Scientist: How can a small helical protein grip a surface made mostly of loops, where greasy side chains lie among charges and exposed backbone groups? That is the problem at this site on Helper of Tim protein 13, from Saccharomycetales.

The target sequence is: MIETAIYGKTVDDQSRCVHWHLPKDVIAIRFKCCDKYYACFECHQELSSHPLEKYDLLDDANKHLIICGVCRHEMTFAEYYDYNSNLICPNCRSPFNPGCKLHYHLYFQNPPPAMC

Our starting minibinder is: SVLSALERLVEEMKKIIREIMKLAKEDTEESRRRIKRLYKKGIRIFEKFMKVIENSKPESKEEAREMKRLAKKMKNLFKILMMVVKAHEEMHQ

Predicted starting complex, target first:
């Protein structure tokens, strides 16, 4: 089985990169401009030469926009941000960094508000 | 047509969620009341959508595929609606 690629200046096989590499920094985000998963925004901006385009969370509600770097399970935003869970992968149960929500405006058009 | 009715309800739900997201940037008694009203409207739209699905049978494979796609989208939008409202409520604790 061919695993979905995660792009970026990664430091391991689980989507940790030179910019974000805490134990829970294991997701990658899909960018509309290239339809590729990058480990973080900075990785995308440093490695790409095309104009930035972002997916819309509501218009693209059915699209897989987030991938778990641990098991390569792809998720819609609703599957990723299940408020009834503690931000864990629905497939492998690896925890995700909740601090990523402070950066949704960098990844998505019309992001939900940052929550404290 | 059935597809047109379902598409209209999806667009209404998106508008409701966008308005709630705009209102959630502020924390006033007025904004909280308006969000509660919009949430109730979102529930009614979701229920109306599900009734249309339940009462309709697709007339082709293409129509069945589109009805399924729209149903999945509405379910994902409803989850987003619930998450945005719950996140806003927690900001006040």
């Amino acid at each position: 089985m061919i695993e979905t690629a995660i792009y970026g200046k990664t430091v391991d096989d689980q989507s940790r990169c030179v910019h974000w590499h805490l134990p829970k920094d294991v997701i990658a985000i899909r960018f509309k401009c290239c339809d590729k998963y990058y480990a973080c925004f900075e990785c995308h901006q440093e490695l790409s030469s095309h104009p930035l385009e972002k997916y819309d969370l509501l218009d693209d509600a059915n699209k897989h926009l987030i991938i778990c770097g641990v098991c390569r399970h792809e998720m819609t935003f609703a599957e990723y941000y299940d408020y009834n869970s503690n931000l864990i992968c629905p497939n492998c149960r690896s925890p995700f960094n909740p601090g990523c929500k402070l950066h949704y405006h960098l990844y998505f058009q019309n992001p939900p508000p940052a929550m404290c | 047509s059935v597809l047109s009715a379902l598409e209209r309800l999806v667009e209404e739900m998106k508008k409701i969620i966008r308005e709630i997201m705009k209102l959630a940037k502020e924390d006033t008694e007025e904004s909280r009341r308006r969000i509660k009203r919009l949430y109730k409207k979102g529930i009614r739209i979701f229920e109306k959508f599900m009734k249309v699905i339940e009462n309709s049978k697709p007339e082709s494979k293409e129509e069945a595929r589109e009805m399924k796609r729209l149903a999945k989208k509405m379910k994902n939008l409803f989850k987003i609606l619930m998450m945005v409202v719950k996140a806003h409520e927690e900001m006040h604790q």

Colleague: The binder presents its first and third helices to the target's Leu58 loop, the short helix around Ala78 and the proline-rich tail. All structures and binding changes here are computed, with none measured in a lab.

Scientist: The first round pairs p.Lys72Leu with p.Glu90Lys. The binder's Lys72 rests on target Asn62, and Glu90 hydrogen-bonds to target Tyr83. Is that favourable?

Colleague: It is predicted to be neutral, so we keep the starting design. Leu72 still meets Asn62, while Lys90 only grazes Tyr83, suggesting that the hydrogen bond is dispensable.

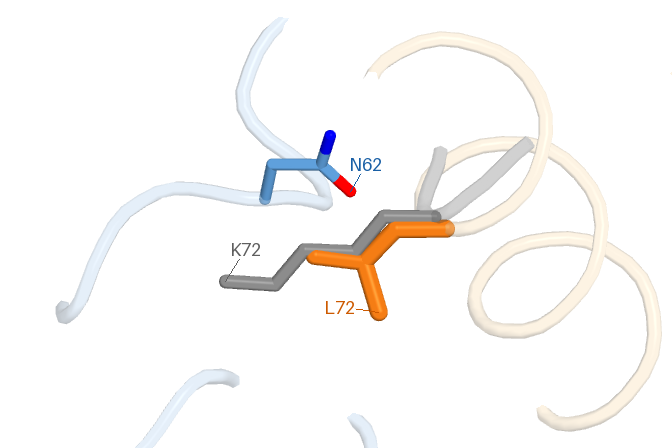
The p.Lys72Leu swap beside target Asn62, with the old side chain gray, the new one orange and target residues blue. Only one of the repeated predictions is pictured each time, with dashes for its possible hydrogen bonds; the description keeps to bonds found in a majority of the models.

Scientist: Which way does affinity move with p.Glu26Gln, in a binder loop with no steady target contact?

Colleague: Predicted affinity stays put. Gln26 is also away from the target. Binder Lys86 gains a hydrogen bond to target Tyr83, without evident benefit.

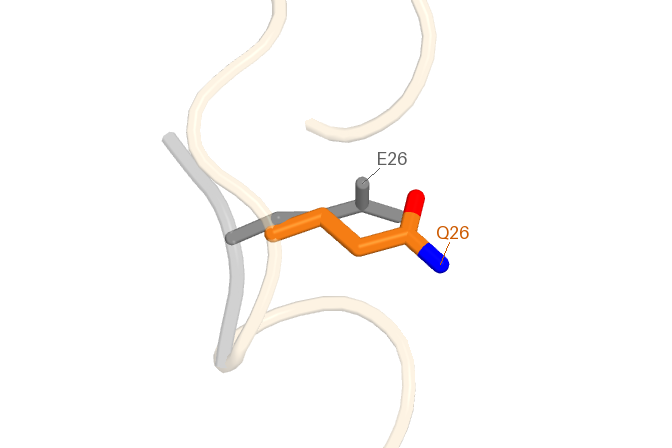
The p.Glu26Gln swap, with no target residue near enough to draw.

Scientist: Val52, in the binder's second helix, also lacks steady contact. Would binding remain the same with p.Val52Ile alone?

Colleague: Yes, in the prediction. Ile52 stays off the interface, so its extra carbon presumably has nothing to offer the target.

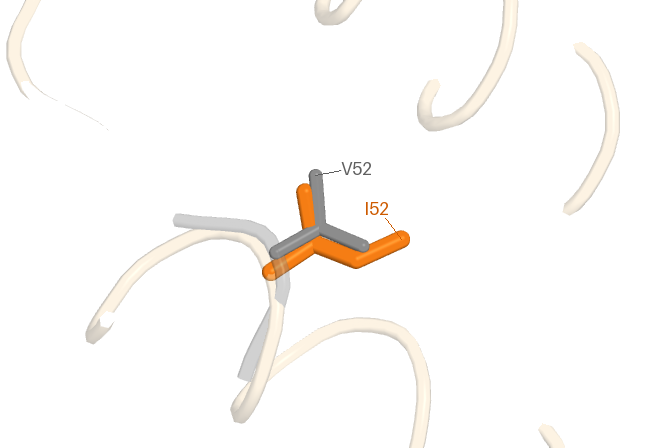
The p.Val52Ile swap, with no target residue close by.

Scientist: How does p.Ile80Ala affect recognition? Ile80, in the binder's third helix, lies against target Leu58.

Colleague: Predicted recognition suffers badly, and no reliable bound arrangement emerges. A methyl group probably cannot fill the hydrophobic space that isoleucine occupies.

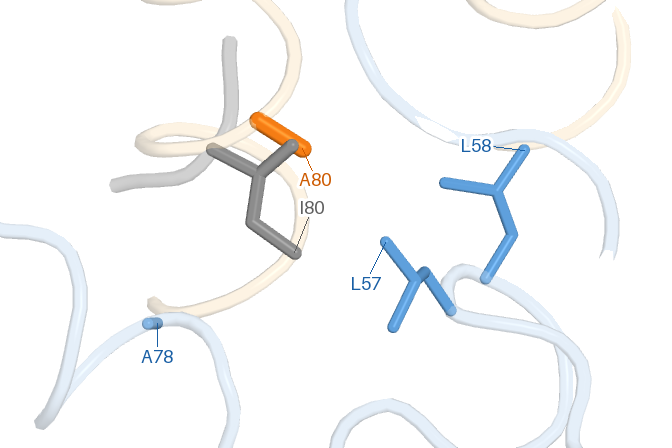
The p.Ile80Ala swap near target Leu57, Leu58 and Ala78.

Scientist: Next come p.Ile17Tyr and p.Ala87Ile. Ile17, in the first helix, touches target Leu58, and Ala87, in the third, touches target Met115. Is binding more or less avid?

Colleague: More avid, the prediction suggests, and this becomes the best design so far. Tyr17 keeps Leu58 and reaches target Asn110, hydrogen-bonding to its backbone. Ile87 covers target Tyr81, Pro113 and Met115. Elsewhere, binder Arg18 loses its salt bridges and Ile80 shifts from Leu58 to Ala78. Both larger side chains plausibly secure the target's tail, though their contributions cannot be separated.

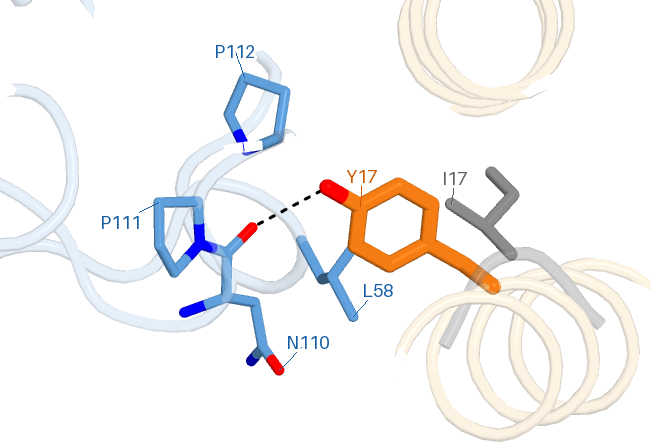
The p.Ile17Tyr swap among target Leu58, Asn110, Pro111 and Pro112.

Scientist: On that design, is p.Arg18Trp with p.Asn76Arg favourable? Binder Arg18 leans on target Leu58. Binder Asn76 touches target Ala78 and hydrogen-bonds to Asn62 and the backbone of Ala61.

Colleague: No, it is predicted to be strongly unfavourable, with no dependable docking. Either bulky replacement could crowd the target's loop, and this round cannot say which.

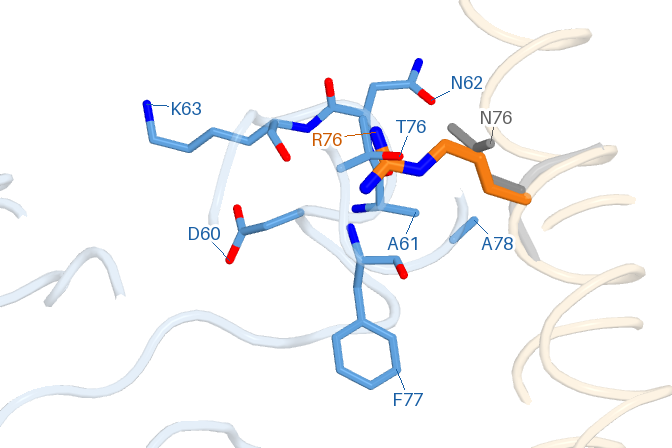
The p.Asn76Arg swap laid onto the earlier design's pose, near target Ala61, Asn62, Thr76 and Ala78.

Scientist: Where does affinity go with p.Tyr17Val and p.Lys72Gln? The binder's Tyr17 spans target Leu58 and Asn110, and Lys72 meets Asn62.

Colleague: Downward, as modelled. Gln72 retains Asn62, but Val17 reaches only Leu58, and binder Met21 slips off target Pro112 and Pro113. Losing tyrosine's reach and hydrogen bond is the likelier cause, although both swaps are present.

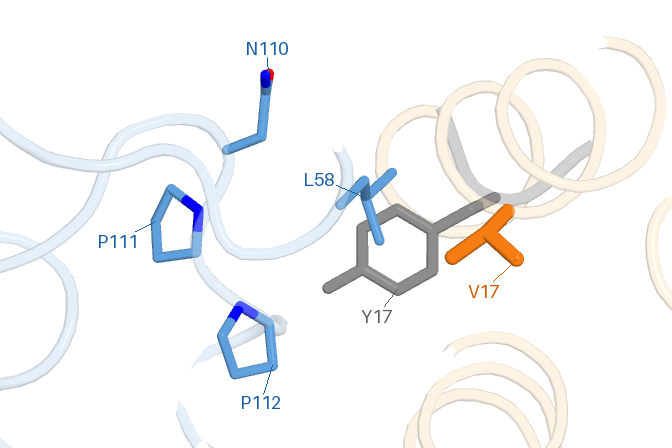
The p.Tyr17Val swap with target Leu58, Asn110, Pro111 and Pro112.

Scientist: If p.Lys72Asp were the only difference from the best design so far, reversing the charge beside target Asn62, would binding remain the same?

Colleague: Yes, it is expected to. Asp72 hardly reaches Asn62, so neither that contact nor the positive charge seems important. We retain lysine.

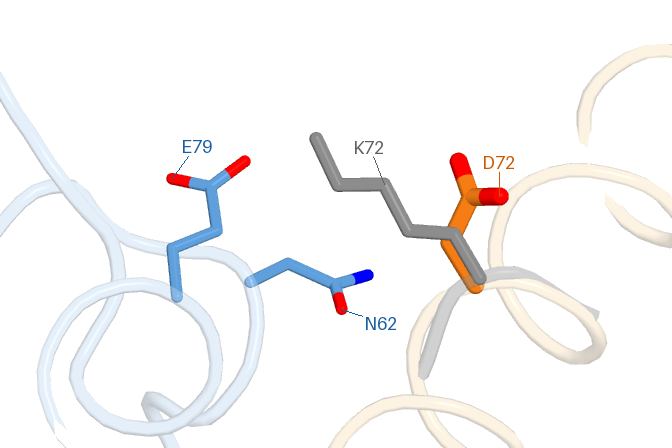
The p.Lys72Asp swap near target Asn62 and Glu79.

Scientist: What do p.Arg18Glu and p.Lys73Leu do to recognition? Binder Arg18 touches target Leu58, while Lys73 hydrogen-bonds to the backbone of target Asp59 and, through its own backbone, to Asn62.

Colleague: Recognition is predicted to suffer. Glu18 still touches Leu58, and Leu73 keeps the Asn62 bond, but leucine has no side-chain donor for Asp59. That loss could be responsible, as could placing glutamate near an acidic loop.

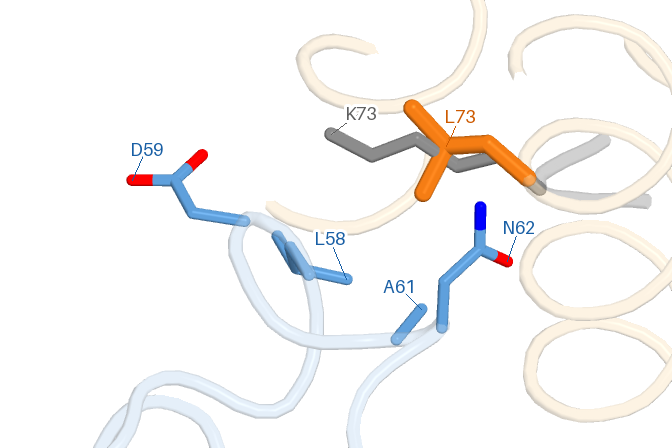
The p.Lys73Leu swap beside target Leu58, Asp59, Ala61 and Asn62.

Scientist: Binder Leu77 sits against target Leu58 and Ala61. Is binding more or less avid after p.Leu77Val?

Colleague: More avid, by the prediction, so Val77 joins Tyr17 and Ile87 in the best design so far. Valine keeps only Leu58, but binder Lys79 gains a hydrogen bond to the backbone of target Ala78, Ile80 reaches Tyr81 and Arg18 reaches Asn110. A few other contacts lapse. Perhaps the shorter side chain lets the helix settle more comfortably.

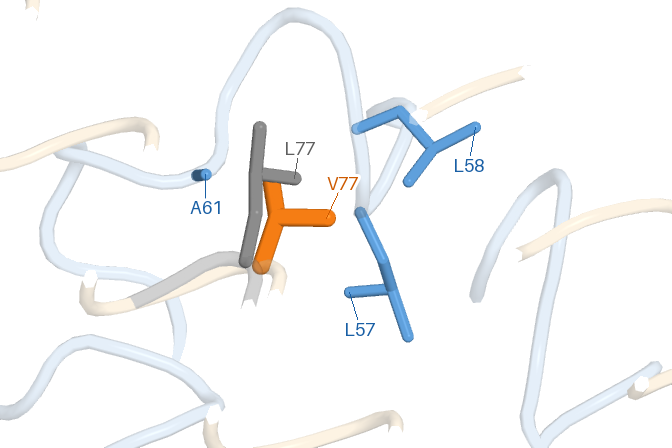
The p.Leu77Val swap facing target Leu57, Leu58 and Ala61.

Scientist: Is p.Tyr17Phe with p.Asn76Ser favourable? Binder Tyr17 bonds to the backbone of target Asn110, and Asn76 to Ala61 and Asn62.

Colleague: No, the predicted loss is large, and no trustworthy complex forms. Phenylalanine lacks the hydroxyl, and serine may be too short to replace asparagine. Two polar anchors could be lost together, so neither swap takes the blame alone.

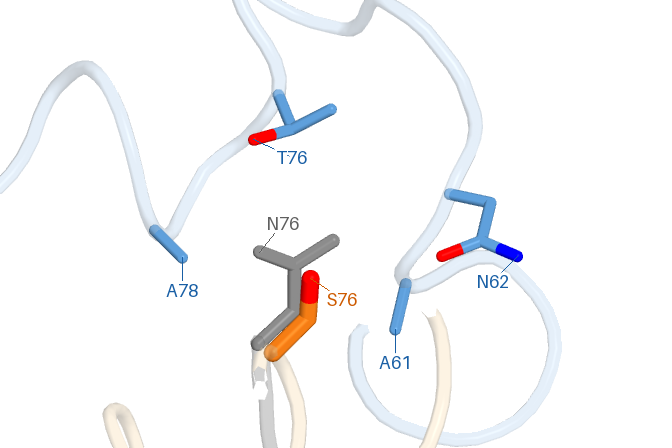
The p.Asn76Ser swap near target Ala61, Asn62, Thr76 and Ala78.

Scientist: Which way does affinity move with p.Lys79Asp? Binder Lys79 touches target Ala78 and bonds to its backbone.

Colleague: Computed affinity goes nowhere, and lysine stays. Asp79 loses the bond and just brushes Ala78. That bond therefore seems unlikely to explain the benefit of Val77.

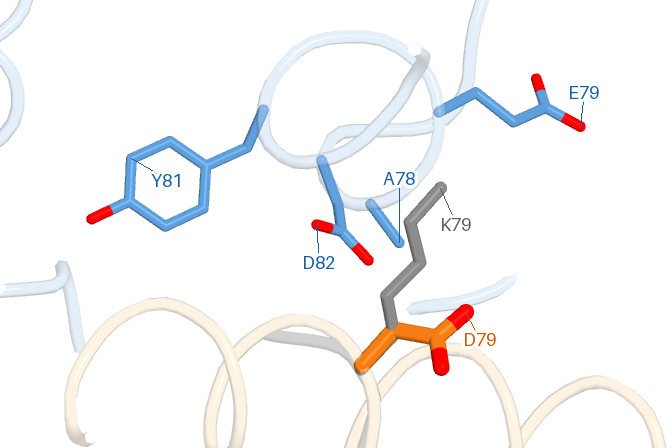
The p.Lys79Asp swap near target Ala78, Glu79, Tyr81 and Asp82.

Scientist: Binder Arg69 bonds through its backbone to target Asn62. Would binding remain the same with p.Arg69His alone?

Colleague: Yes, as modelled, so it is not adopted. His69 preserves that bond and adds packing and side-chain hydrogen bonding with Asn62. A new polar bond may merely replace one made with water.

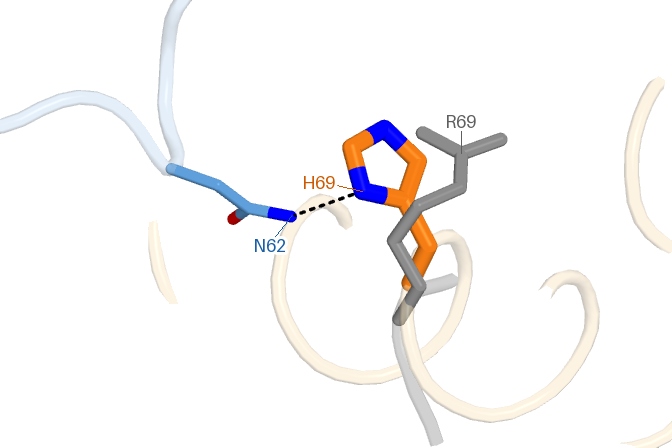
The p.Arg69His swap next to target Asn62.

Scientist: How does recognition respond to p.Lys73Ser? Binder Lys73 still bonds to target Asn62 and the Asp59 backbone.

Colleague: Predicted recognition suffers. Ser73 keeps the Asn62 bond but loses the one to Asp59, just as leucine does. Lysine's long reach and charged tip seem to suit this acidic loop.

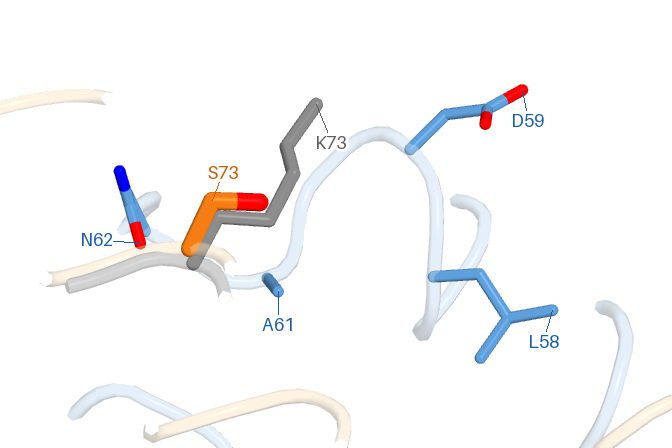
The p.Lys73Ser swap with target Leu58, Asp59, Ala61 and Asn62.

Scientist: Now p.Asn76Arg comes alone, replacing the binder's link to target Asn62 and the Ala61 backbone. More or less avid?

Colleague: Much less avid, it seems from the prediction. Arg76 still bonds to Asn62 and also touches target Thr76, but the Ala61 backbone bond disappears. Extra contact apparently cannot replace that precisely placed interaction.

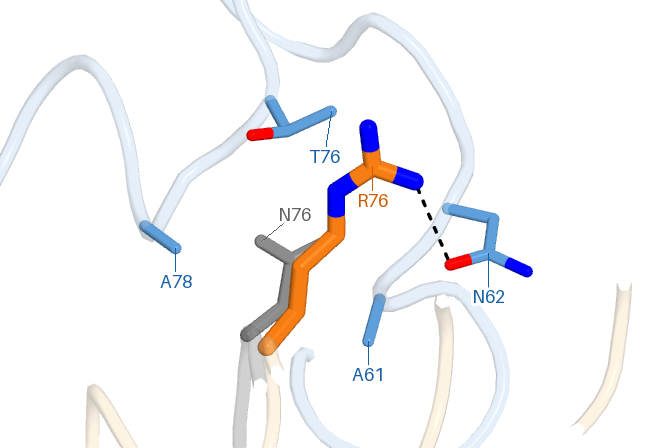
The p.Asn76Arg swap among target Ala61, Asn62, Thr76 and Ala78.

Scientist: Is p.Asn76His favourable? It puts a compact polar ring where the binder's amide meets target Ala61, Asn62 and Ala78.

Colleague: No, it is predicted to be very unfavourable. His76 touches those residues plus target Thr76 and Glu79, yet makes neither of asparagine's hydrogen bonds. The ring probably holds its nitrogens in unsuitable positions.

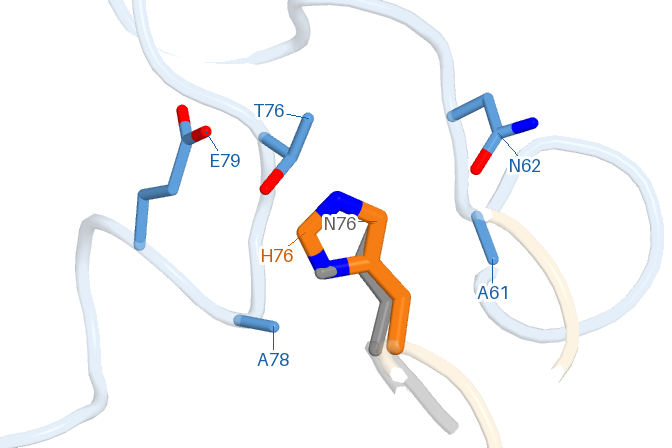
The p.Asn76His swap beside target Ala61, Asn62, Thr76, Ala78 and Glu79.

Scientist: Where does affinity go with p.Asn76Gln and p.Lys86Ile? Binder Asn76 holds target Ala61 and Asn62, while Lys86 has no steady contact.

Colleague: Downward, in the prediction. Gln76 bonds to target Thr76 instead of its predecessor's partners, and Ile86 meets target Tyr83. One extra methylene likely misplaces the amide, consistent with the other swaps there, though Ile86's share is unknown.

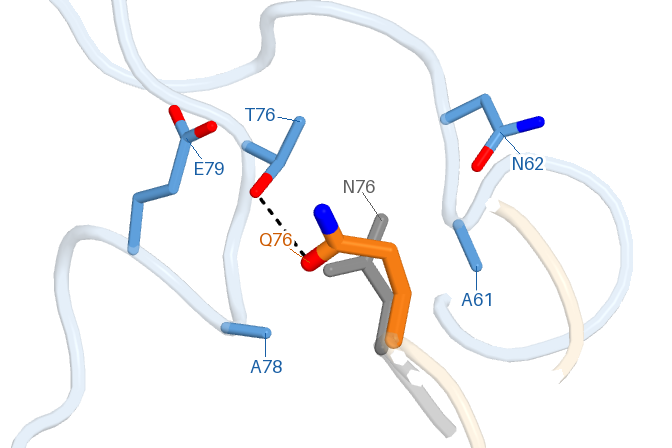
The p.Asn76Gln swap near target Ala61, Asn62, Thr76, Ala78 and Glu79.

Scientist: Would binding remain the same with p.Lys79Ala and p.Ile80Tyr? Binder Lys79 bonds to target Ala78, and Ile80 nestles against Phe77, Ala78 and Tyr81.

Colleague: No, it is expected to fall sharply. Ala79 scarcely meets Ala78. Tyr80 reaches target Leu57 and Ala61 and bonds to the Ala78 backbone, but leaves Tyr81, as does binder Val84. Since position 79 tolerates aspartate, the oversized ring is the likelier culprit.

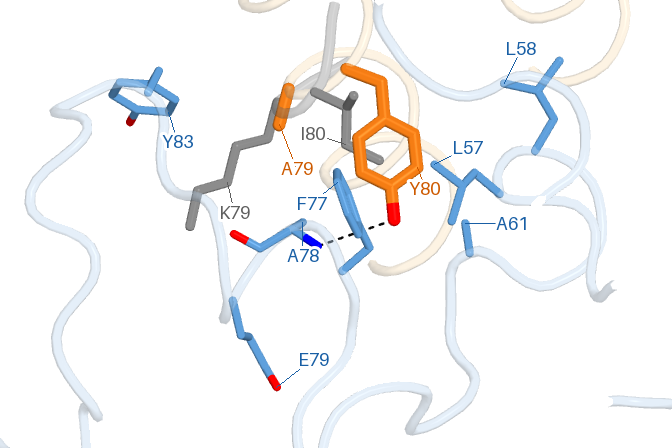
The p.Ile80Tyr and p.Lys79Ala swaps near target Leu57, Ala61, Phe77 and Ala78.

Scientist: Which design comes out best overall?

Colleague: The one carrying p.Ile17Tyr, p.Leu77Val and p.Ala87Ile. It is predicted to bind far better than the start, with a confidently modelled interface.

Its sequence is: SVLSALERLVEEMKKIYREIMKLAKEDTEESRRRIKRLYKKGIRIFEKFMKVIENSKPESKEEAREMKRLAKKMKNVFKILMMVVKIHEEMHQ

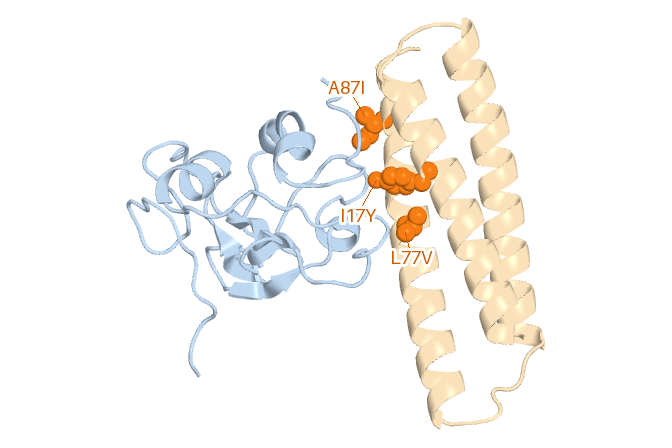
The whole final complex, with the target pale blue, the binder pale orange and side chains that differ from the start as orange spheres.

Scientist: So what does this target want from a binder?

Colleague: The predictions favour precise polar contacts with its exposed backbone. Binder Asn76 is the clearest case, with a short amide fitted to target Ala61 and Asn62. Lys73 supplies a long donor for Asp59, and Tyr17 appears useful for spanning Leu58 and the Asn110 backbone.

They also favour hydrophobic side chains of the right size: Ile80 against target Phe77, Ala78 and Tyr81, the smaller Val77 against Leu58, and Ile87 towards Met115, although Ile87's benefit appears only together with Tyr17. Binder positions 69, 72, 79 and 90 seem more forgiving.

On these predictions, avoid replacing Asn76, stripping Lys73 of its reach or charge, or making position 80 much smaller or bulkier. Added contacts are a poor bargain when they displace a well-placed backbone hydrogen bond.